The target is an HNH endonuclease from Enterobacterales.

Target sequence: MSRKCMFCGGEAELLCDGVICYIGERDDKGLLSKFSSAYTCDAPMCVNCSTFHGNIHWHKGSRGGFDSVDYCPICEHQEAWFGRNYIFHEVEQVKIYRQAHYAKFRSKKGNHLIALNGGGQISLDI

Starting minibinder sequence: GNSLKEQGLYVFIHEGERLVIHKRGNLYNFLPMSLTEEEVERIAEEYRKKGIPVEYIEFEDMTDEQRLRFYEVKFLQERRKERR

Structure prediction before any mutation:
């Protein structure tokens, strides 16, 4: 079952790899010191709405491969790790945050963002 | 095209794992974290012969951004393995 691109409504072929939050802890210096998981944006998107950032290689035993690392328009313009300083203790908080992350795309700075459902205004907000 | 001064090989080391990143301008290749020390040294020597800077960085010397990148890549590689 194919998904629709969140940004243009076309056929989605990719999920956004931008990390939006963590479950973990920071040390006394404010650096990440304990890490149990990272959560990606996972916005479904077509190739045309995505930005290619390189390849990630993996091995599993004697098998190997690679996949692209792709960012959606939200994550690309917010330096790929929008919300990366958000550290939660519970998975349910992550689910709520991801939905707010998507909704923030349309509501950020009023008319400065591309609408999630293919609205007619293109906005630039840095 | 790409110039050598826009390239770098970075070896981040934490708990026996080596995250090797080949950066070309704004593009990145994240090598498998399962590479052995010997394999990483072989790759590093190849890059040095090409005139590409090679840098080794221990976890304690990593910036916050580098640590986040280390864990991000580790997570994405593990997620890719699970899909296979």
């Amino acid at each position: 079952m194919s998904r629709k691109c969140m940004f243009c409504g076309g056929e989605a072929e990719l999920l956004c790899d931008g990390v939006i939050c963590y479950i973990g802890e920071r040390d006394d210096k404010g650096l990440l010191s304990k890490f149990s998981s990272a959560y990606t944006c996972d916005a479904p998107m077509c190739v045309n709405c995505s930005t290619f950032h390189g390849n990630i290689h993996w091995h599993k035993g004697s098998r190997g491969g690679f996949d692209s690392v792709d960012y959606c328009p939200i994550c690309e313009h917010q330096e790929a790790w929008f919300g990366r300083n958000y550290i939660f203790h519970e998975v349910e908080q992550v689910k709520i945050y991801r939905q707010a992350h998507y909704a923030k795309f349309r509501s950020k700075k009023g008319n400065h963002l591309i609408a999630l459902n293919g609205g007619g205004q293109i906005s630039l907000d840095i | 095209g790409n110039s050598l001064k826009e390239q770098g090989l970075y070896v981040f080391i934490h708990e026996g794992e080596r995250l090797v990143i080949h950066k070309r301008g704004n593009l990145y290749n994240f090598l498998p974290m399962s590479l052995t020390e010997e394999e990483v040294e072989r790759i590093a020597e190849e890059y040095r012969k090409k005139g590409i800077p090679v840098e080794y960085i221990e976890f304690e010397d990593m910036t916050d951004e580098q640590r986040l990148r280390f864990y991000e890549v580790k997570f994405l590689q593990e997620r890719r393995k699970e899909r296979r």

All structures and effects described here came from comparing computed predictions, and none was measured.

The first variant changed the binder's Arg67 to Pro, which according to the prediction made it worse at holding the target. Arg67 sat in the binder's second helix and rested against the target's Leu31. With proline there, the binder could not be placed reliably. Proline lacks the backbone NH that a helix uses for hydrogen bonding, so it probably distorted the helix. The starting design remained the baseline.

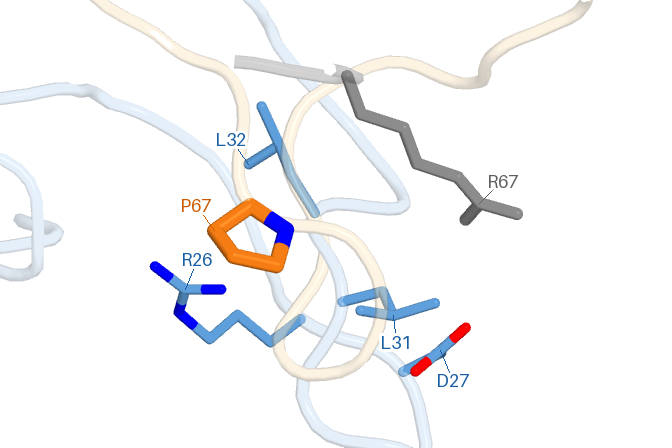
Arg67 to Pro, overlaid on the earlier pose, with the old side chain in gray, the new one in orange and target residues including Leu31 and Leu32 in blue. Only one of the repeated predictions is pictured each time, with dashes for its possible hydrogen bonds; the description keeps to bonds found in a majority of the models.

For Glu72 to Ile, in the same helix, the predicted verdict was a greatly improved binder. The glutamate had lain against the target's Val19 and Trp81, and isoleucine kept these neighbors while adding Phe35. Burying a charge among such nonpolar groups is costly, which likely explains why a branched hydrocarbon fitted so much better. Nearby, the binder's Leu68 also reached target Phe35, although its Arg79 lost a salt bridge to target Asp42. This variant became the baseline.

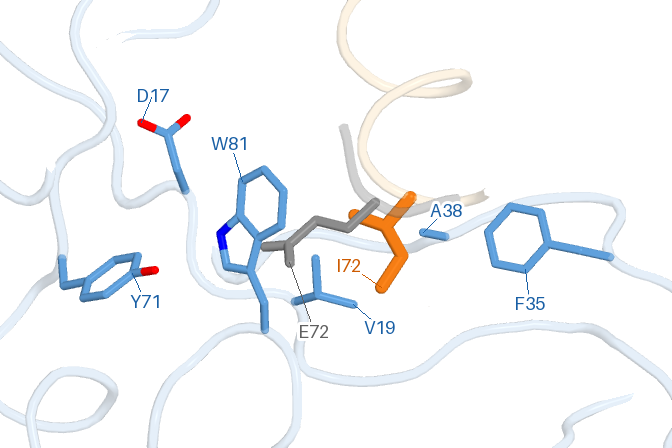
Glu72 to Ile among the target's Val19, Phe35 and Trp81.

Together, Phe30 to Tyr, Pro32 to Ala and Tyr71 to Ile appeared to impair predicted binding severely. Phe30, in the binder's third strand, had paired its backbone with the target's Asn55 and Ile56's other neighbor, His57. Pro32, in the following loop, had lain along target His57, Trp58 and His59, while Tyr71 in the second helix covered target Leu32 and Phe35. No dependable arrangement emerged for the variant, and the blame could not be assigned to any one substitution. The set was dropped.

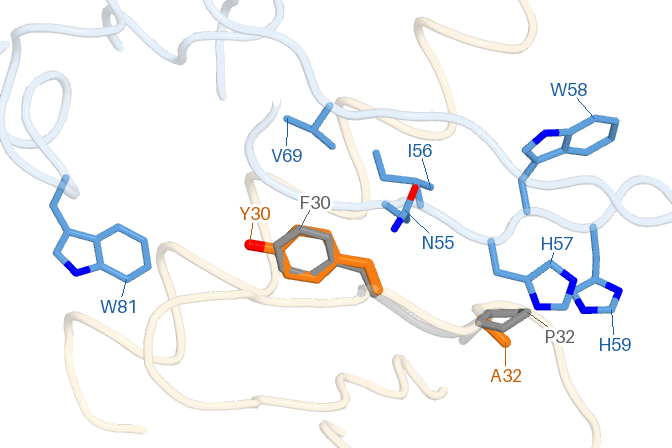
Phe30 to Tyr and Pro32 to Ala beside the target strand from Asn55 to His59.

The computed effect of Leu68 to Met with Lys81 to Tyr, both in the second helix, was unfavorable. Methionine stayed on the target's Tyr22 but exchanged Leu32 and Phe35 for Phe82 and Asn85. Tyrosine touched target Lys60, where the lysine had lain against Trp58 and His59. Either shift could have loosened the fit, and neither substitution was kept.

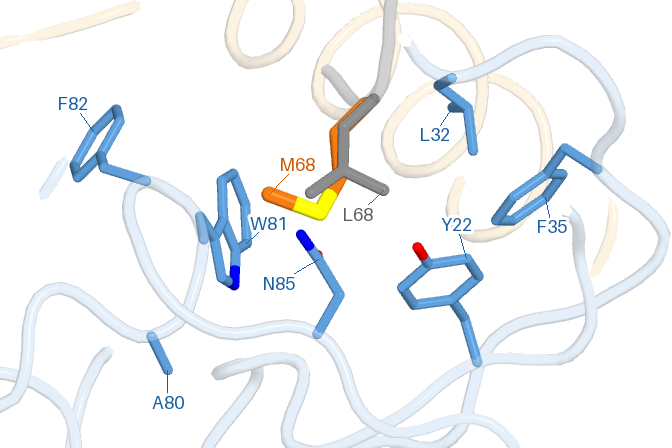
Leu68 to Met with the target's Tyr22, Leu32, Phe35, Phe82 and Asn85.

As a result of Ser34 to Asp and Arg84 to Gln, both in binder loops, predicted affinity was gained. Aspartate preserved the serine's hydrogen bond to target His59 and also settled against that residue. Glutamine stayed on target Trp58, gave up a salt bridge to Asp67, and made a backbone hydrogen bond to Lys60 instead of Arg63. The binder's Arg79 also recovered its salt bridge to target Asp42. The credit could not be divided, and both substitutions entered the baseline.

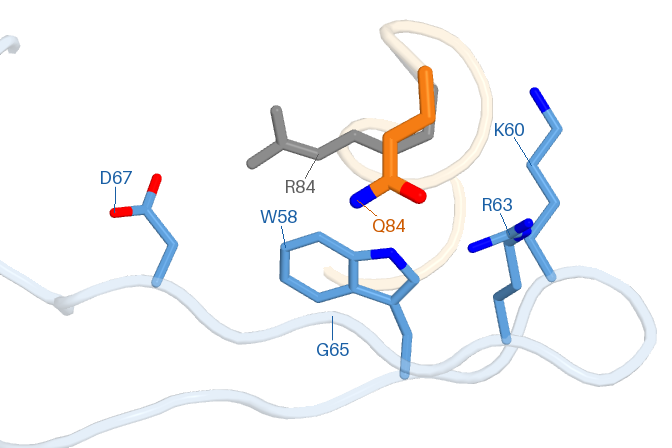
Arg84 to Gln near the target's Trp58, Lys60, Arg63 and Asp67.

With Asp64 to Ser and Phe75 to His, both in the second helix, the modelled complex seemed more loosely bound. Serine still touched target Leu31 and found the backbone of Gly30, but the aspartate's salt bridge to Arg26 and hydrogen bond to the Leu32 backbone disappeared. Histidine kept the phenylalanine's contact with target Ala38, bonded to its backbone and added Phe35 and Ser37. The lost charge pair or the more polar ring may have outweighed those additions. The baseline stood.

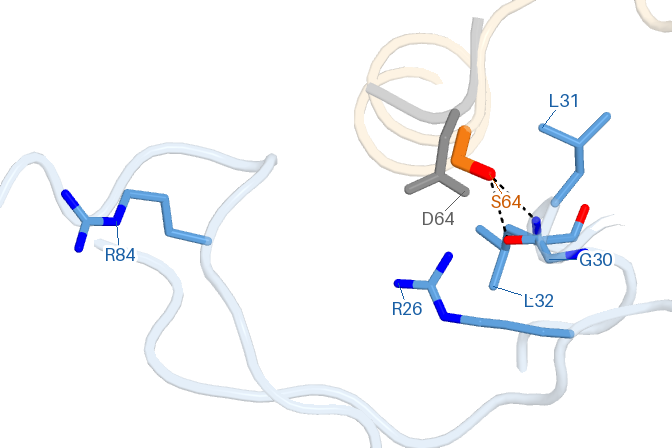
Asp64 to Ser beside the target's Arg26, Gly30, Leu31 and Leu32.

According to the prediction, Leu68 to Asp made the binder much worse at holding the target. Leucine had nestled among the target's Tyr22, Leu32 and Phe35, whereas aspartate touched only target Arg84. The binder's Asp64 also lost its hold on target Arg26 and Leu32. Aspartate was probably too short to cover the nonpolar patch or carry its charge clear of it, and Leu68 stayed.

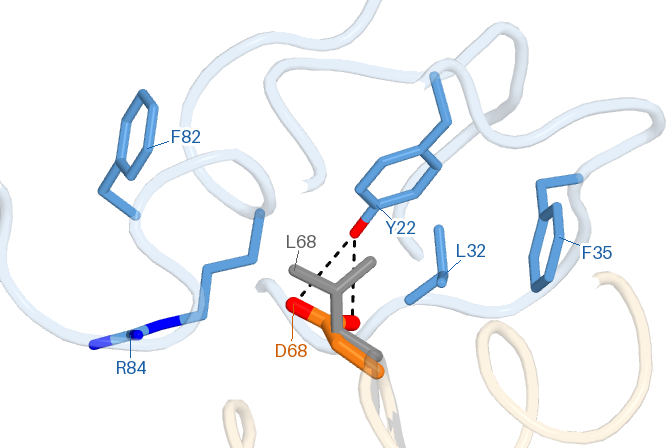
Leu68 to Asp with the target's Tyr22, Leu32, Phe35 and Arg84.

For Tyr28 to Arg, in the third strand, the computed verdict was an impaired binder. Arginine maintained the packing and backbone pairing with target His53 but lost the pairing with Asn55. The binder's Phe30 also lost its backbone bonds to the target, and Leu27 came away from target Phe52. The side chain apparently helped align the whole strand, so swapping it could undo bonds made by the backbone. Tyr28 was retained.

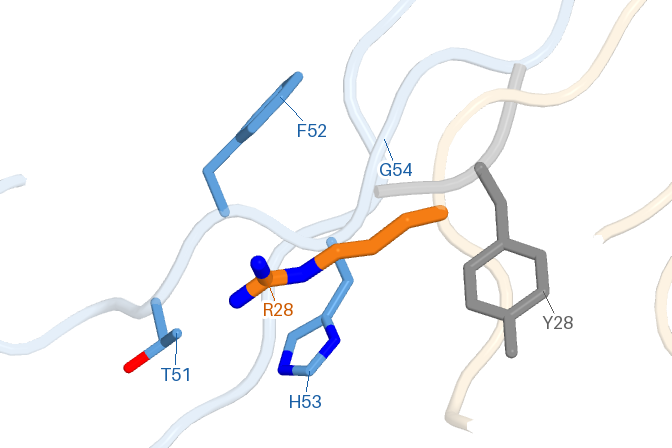
Tyr28 to Arg alongside the target's Phe52, His53 and Gly54.

Arg79 to Glu appeared to have essentially no effect on predicted binding. From the second helix, arginine had made a hydrogen bond to target Thr40 and a salt bridge to Asp42, while glutamate found no lasting partner. Such polar contacts may have been worth little because water competes for them, or a new contact between binder Phe75 and target Phe35 may have compensated. The baseline kept Arg79.

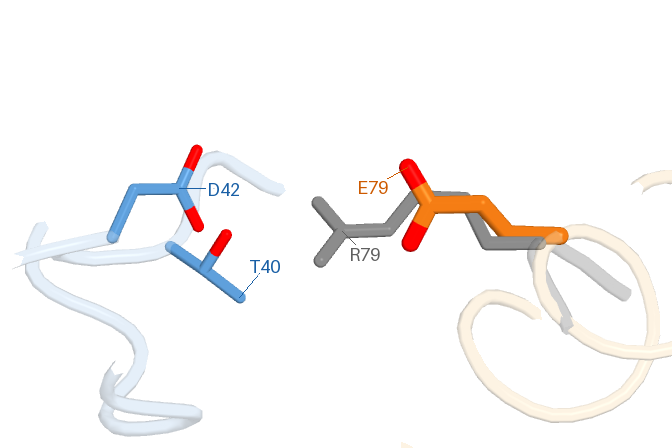
Arg79 to Glu opposite the target's Thr40 and Asp42.

The predicted effect of Gln77 to Tyr on binding was strongly unfavorable. This second-helix glutamine had touched target Ile56 and hydrogen bonded to the backbone of His57. Tyrosine lay against Ile56 and Trp58 without making that bond, and the binder's Asp34 lost contact with target His59. The bulky ring likely could not stand in for a slim amide so close to the target strand. The variant was set aside.

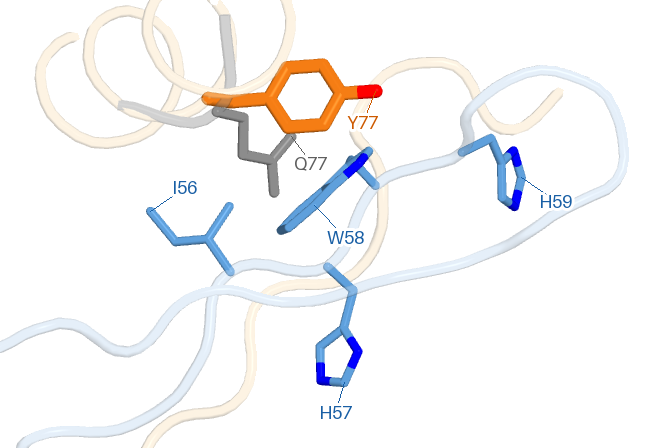
Gln77 to Tyr next to the target's Ile56, His57, Trp58 and His59.

As a result of Tyr71 to Phe in the binder, predicted affinity was neither gained nor lost. Phenylalanine covered the target's Leu32 and Phe35 just as tyrosine had, suggesting that the ring did the work and the hydroxyl was dispensable. The salt bridge from binder Arg79 to target Asp42 vanished, again at no evident cost. Tyr71 stayed in the baseline.

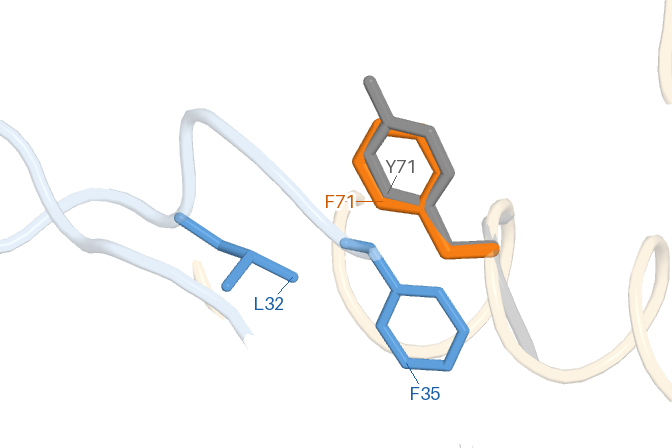
Tyr71 to Phe against the target's Leu32 and Phe35.

With Arg18 to Lys, Phe30 to Tyr and Leu68 to Glu, the modelled complex seemed more tightly bound. Position 18, in the second strand, had no persistent contact with the target before or after. Tyr30 preserved the backbone pairing and the contact with target Ile56, and added packing and a hydrogen bond to His53.

Glu68 left target Phe35 but lay against Tyr22, Leu32 and Phe82, hydrogen bonded to Tyr22 and the Gly83 backbone, and formed a salt bridge with Arg26. One carbon longer than aspartate, it could apparently cover the patch while delivering its charge to polar partners. All three substitutions passed into the baseline.

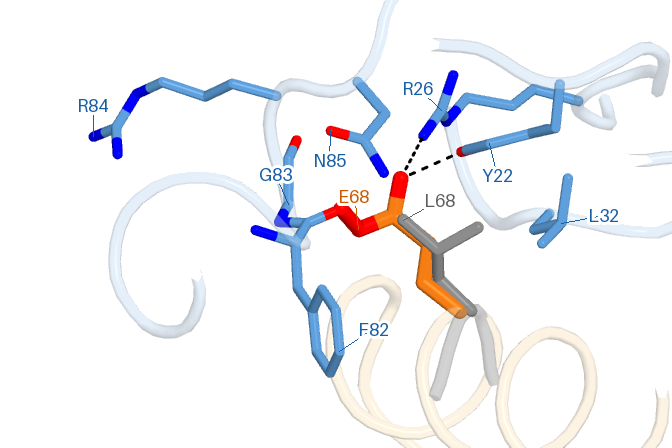
Leu68 to Glu among the target's Tyr22, Arg26, Leu32, Phe82 and Gly83.

According to the prediction, returning Glu68 to Leu made the binder no better or worse at holding the target. Leucine gave up the polar bonds but still touched target Tyr22, Leu32 and Phe82, so covering that surface seemed to be what counted. The preceding gain therefore probably came from the other substitutions, with Tyr30 the likelier source because it touched the target. The baseline kept Glu68.

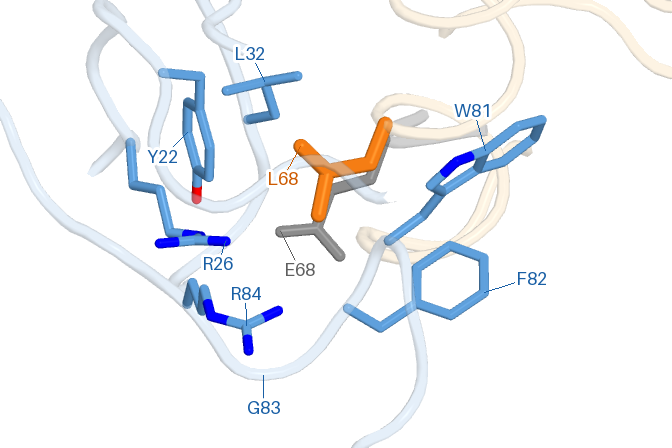
Glu68 to Leu with the target's Tyr22, Arg26, Leu32 and Phe82.

For Phe75 to Met, the predicted verdict was a weaker binder. Phenylalanine had spanned the target's Phe35 and Ala38, but methionine reached only Ala38. New contacts from binder Val73 and Leu76 to target Ile56 did not make up the difference. A rigid, nonpolar ring may have suited this surface better than a flexible chain, and Phe75 was retained.

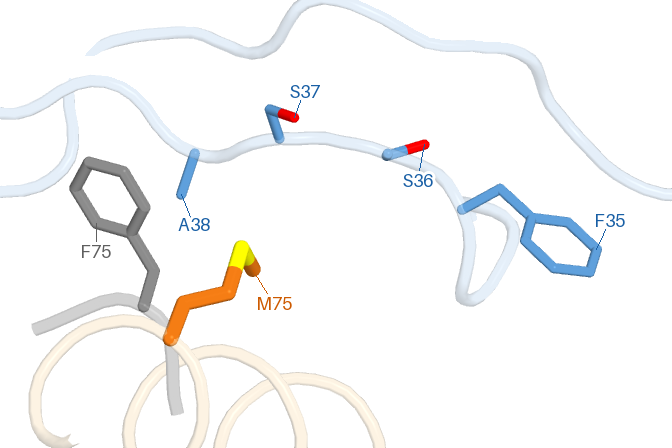
Phe75 to Met over the target's Phe35 and Ala38.

Tyr30 to Thr appeared to impair computed binding. Threonine still touched target Ile56 and hydrogen bonded with Asn55 and His57, but the tyrosine's contacts with His53 were gone. The binder's Tyr28 also lost its packing against target His53 and its backbone pairing with Asn55. Although threonine generally favors strands, it was probably too small to replace the ring, and Tyr30 stayed.

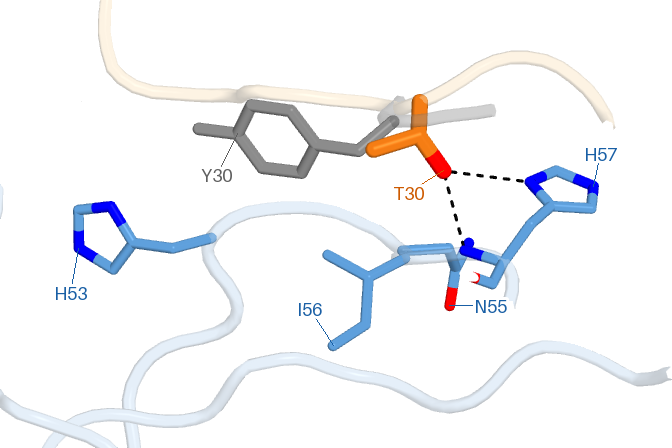
Tyr30 to Thr beside the target's His53, Asn55, Ile56 and His57.

The predicted effect of Tyr28 to Pro combined with Tyr71 to Phe was highly unfavorable. Tyr28 had paired with the backbone of target His53 and Asn55, and Tyr71 had covered Leu32 and Phe35, but the variant's position on the target was uncertain. Since Phe71 alone had been tolerated earlier, proline was the likely cause: it cannot donate a backbone hydrogen bond and fits poorly in a paired strand. Neither substitution was adopted.

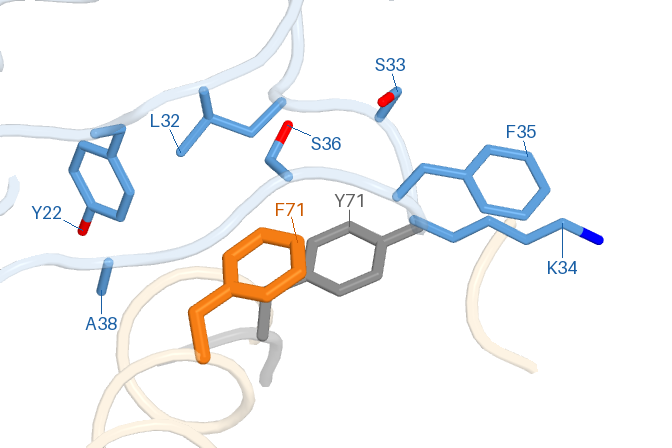
Tyr71 to Phe near the target's Tyr22, Leu32 and Phe35.

As a result of Lys81 to Asp, predicted affinity was lost. Lysine had stretched along the target's Trp58 and Lys60 and made a backbone hydrogen bond to the latter, whereas aspartate merely rested against Lys60. The earlier Tyr81 had also left Trp58, which suggests that a long, flexible chain was well suited to lying on that ring. Lys81 remained.

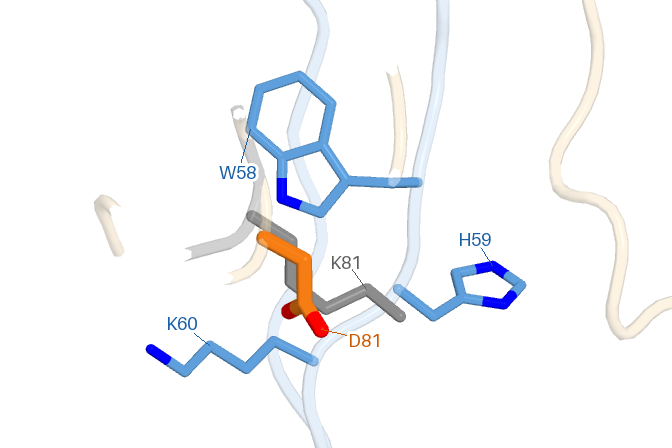
Lys81 to Asp with the target's Trp58, His59 and Lys60.

The best design overall carried Arg18 to Lys, Phe30 to Tyr, Ser34 to Asp, Leu68 to Glu, Glu72 to Ile and Arg84 to Gln. It was predicted to bind far better than the start, with a confidently modelled interface.

Its sequence: GNSLKEQGLYVFIHEGEKLVIHKRGNLYNYLPMDLTEEEVERIAEEYRKKGIPVEYIEFEDMTDEQRERFYIVKFLQERRKERQ

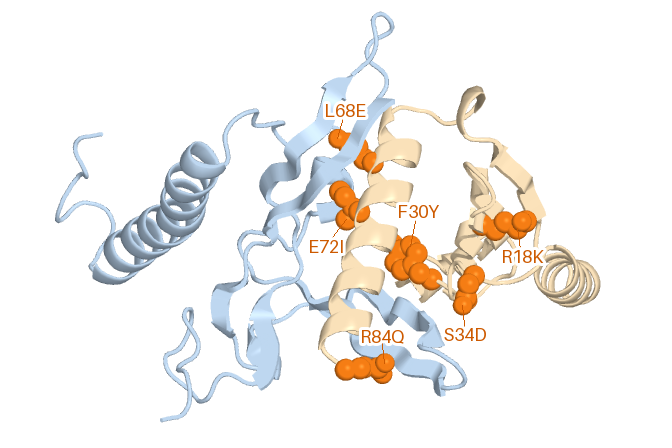
The whole final complex, with the target in pale blue, the binder in pale orange and the side chains that differ from the start as orange spheres.

Against this target, the predictions favored a binder that pairs one strand with the target's His53 to His57 and lays a helix over the nonpolar surface nearby. On the binder's strand, they favored tyrosine at 28 and an aromatic ring at 30, probably best as tyrosine. On the helix, the clearest gain came from hydrophobic isoleucine at 72, facing target Val19 and Phe35. Binder position 71 accepted tyrosine or phenylalanine, 75 did best with phenylalanine, and 68 took leucine or glutamate, both able to reach target Tyr22 and Leu32.

Around that core, the predictions favored the binder's Gln77 for its bond to the target backbone and Lys81 for its reach to target Trp58. Binder Asp34 and Gln84 helped as a pair, Asp64 may be worth keeping opposite target Arg26, and the charge at 79 mattered little. They argued against proline in the contacting strand or helix, acidic residues at 72 or 81, aspartate at 68, tyrosine at 77, and giving up the rings at 28, 30 or 75.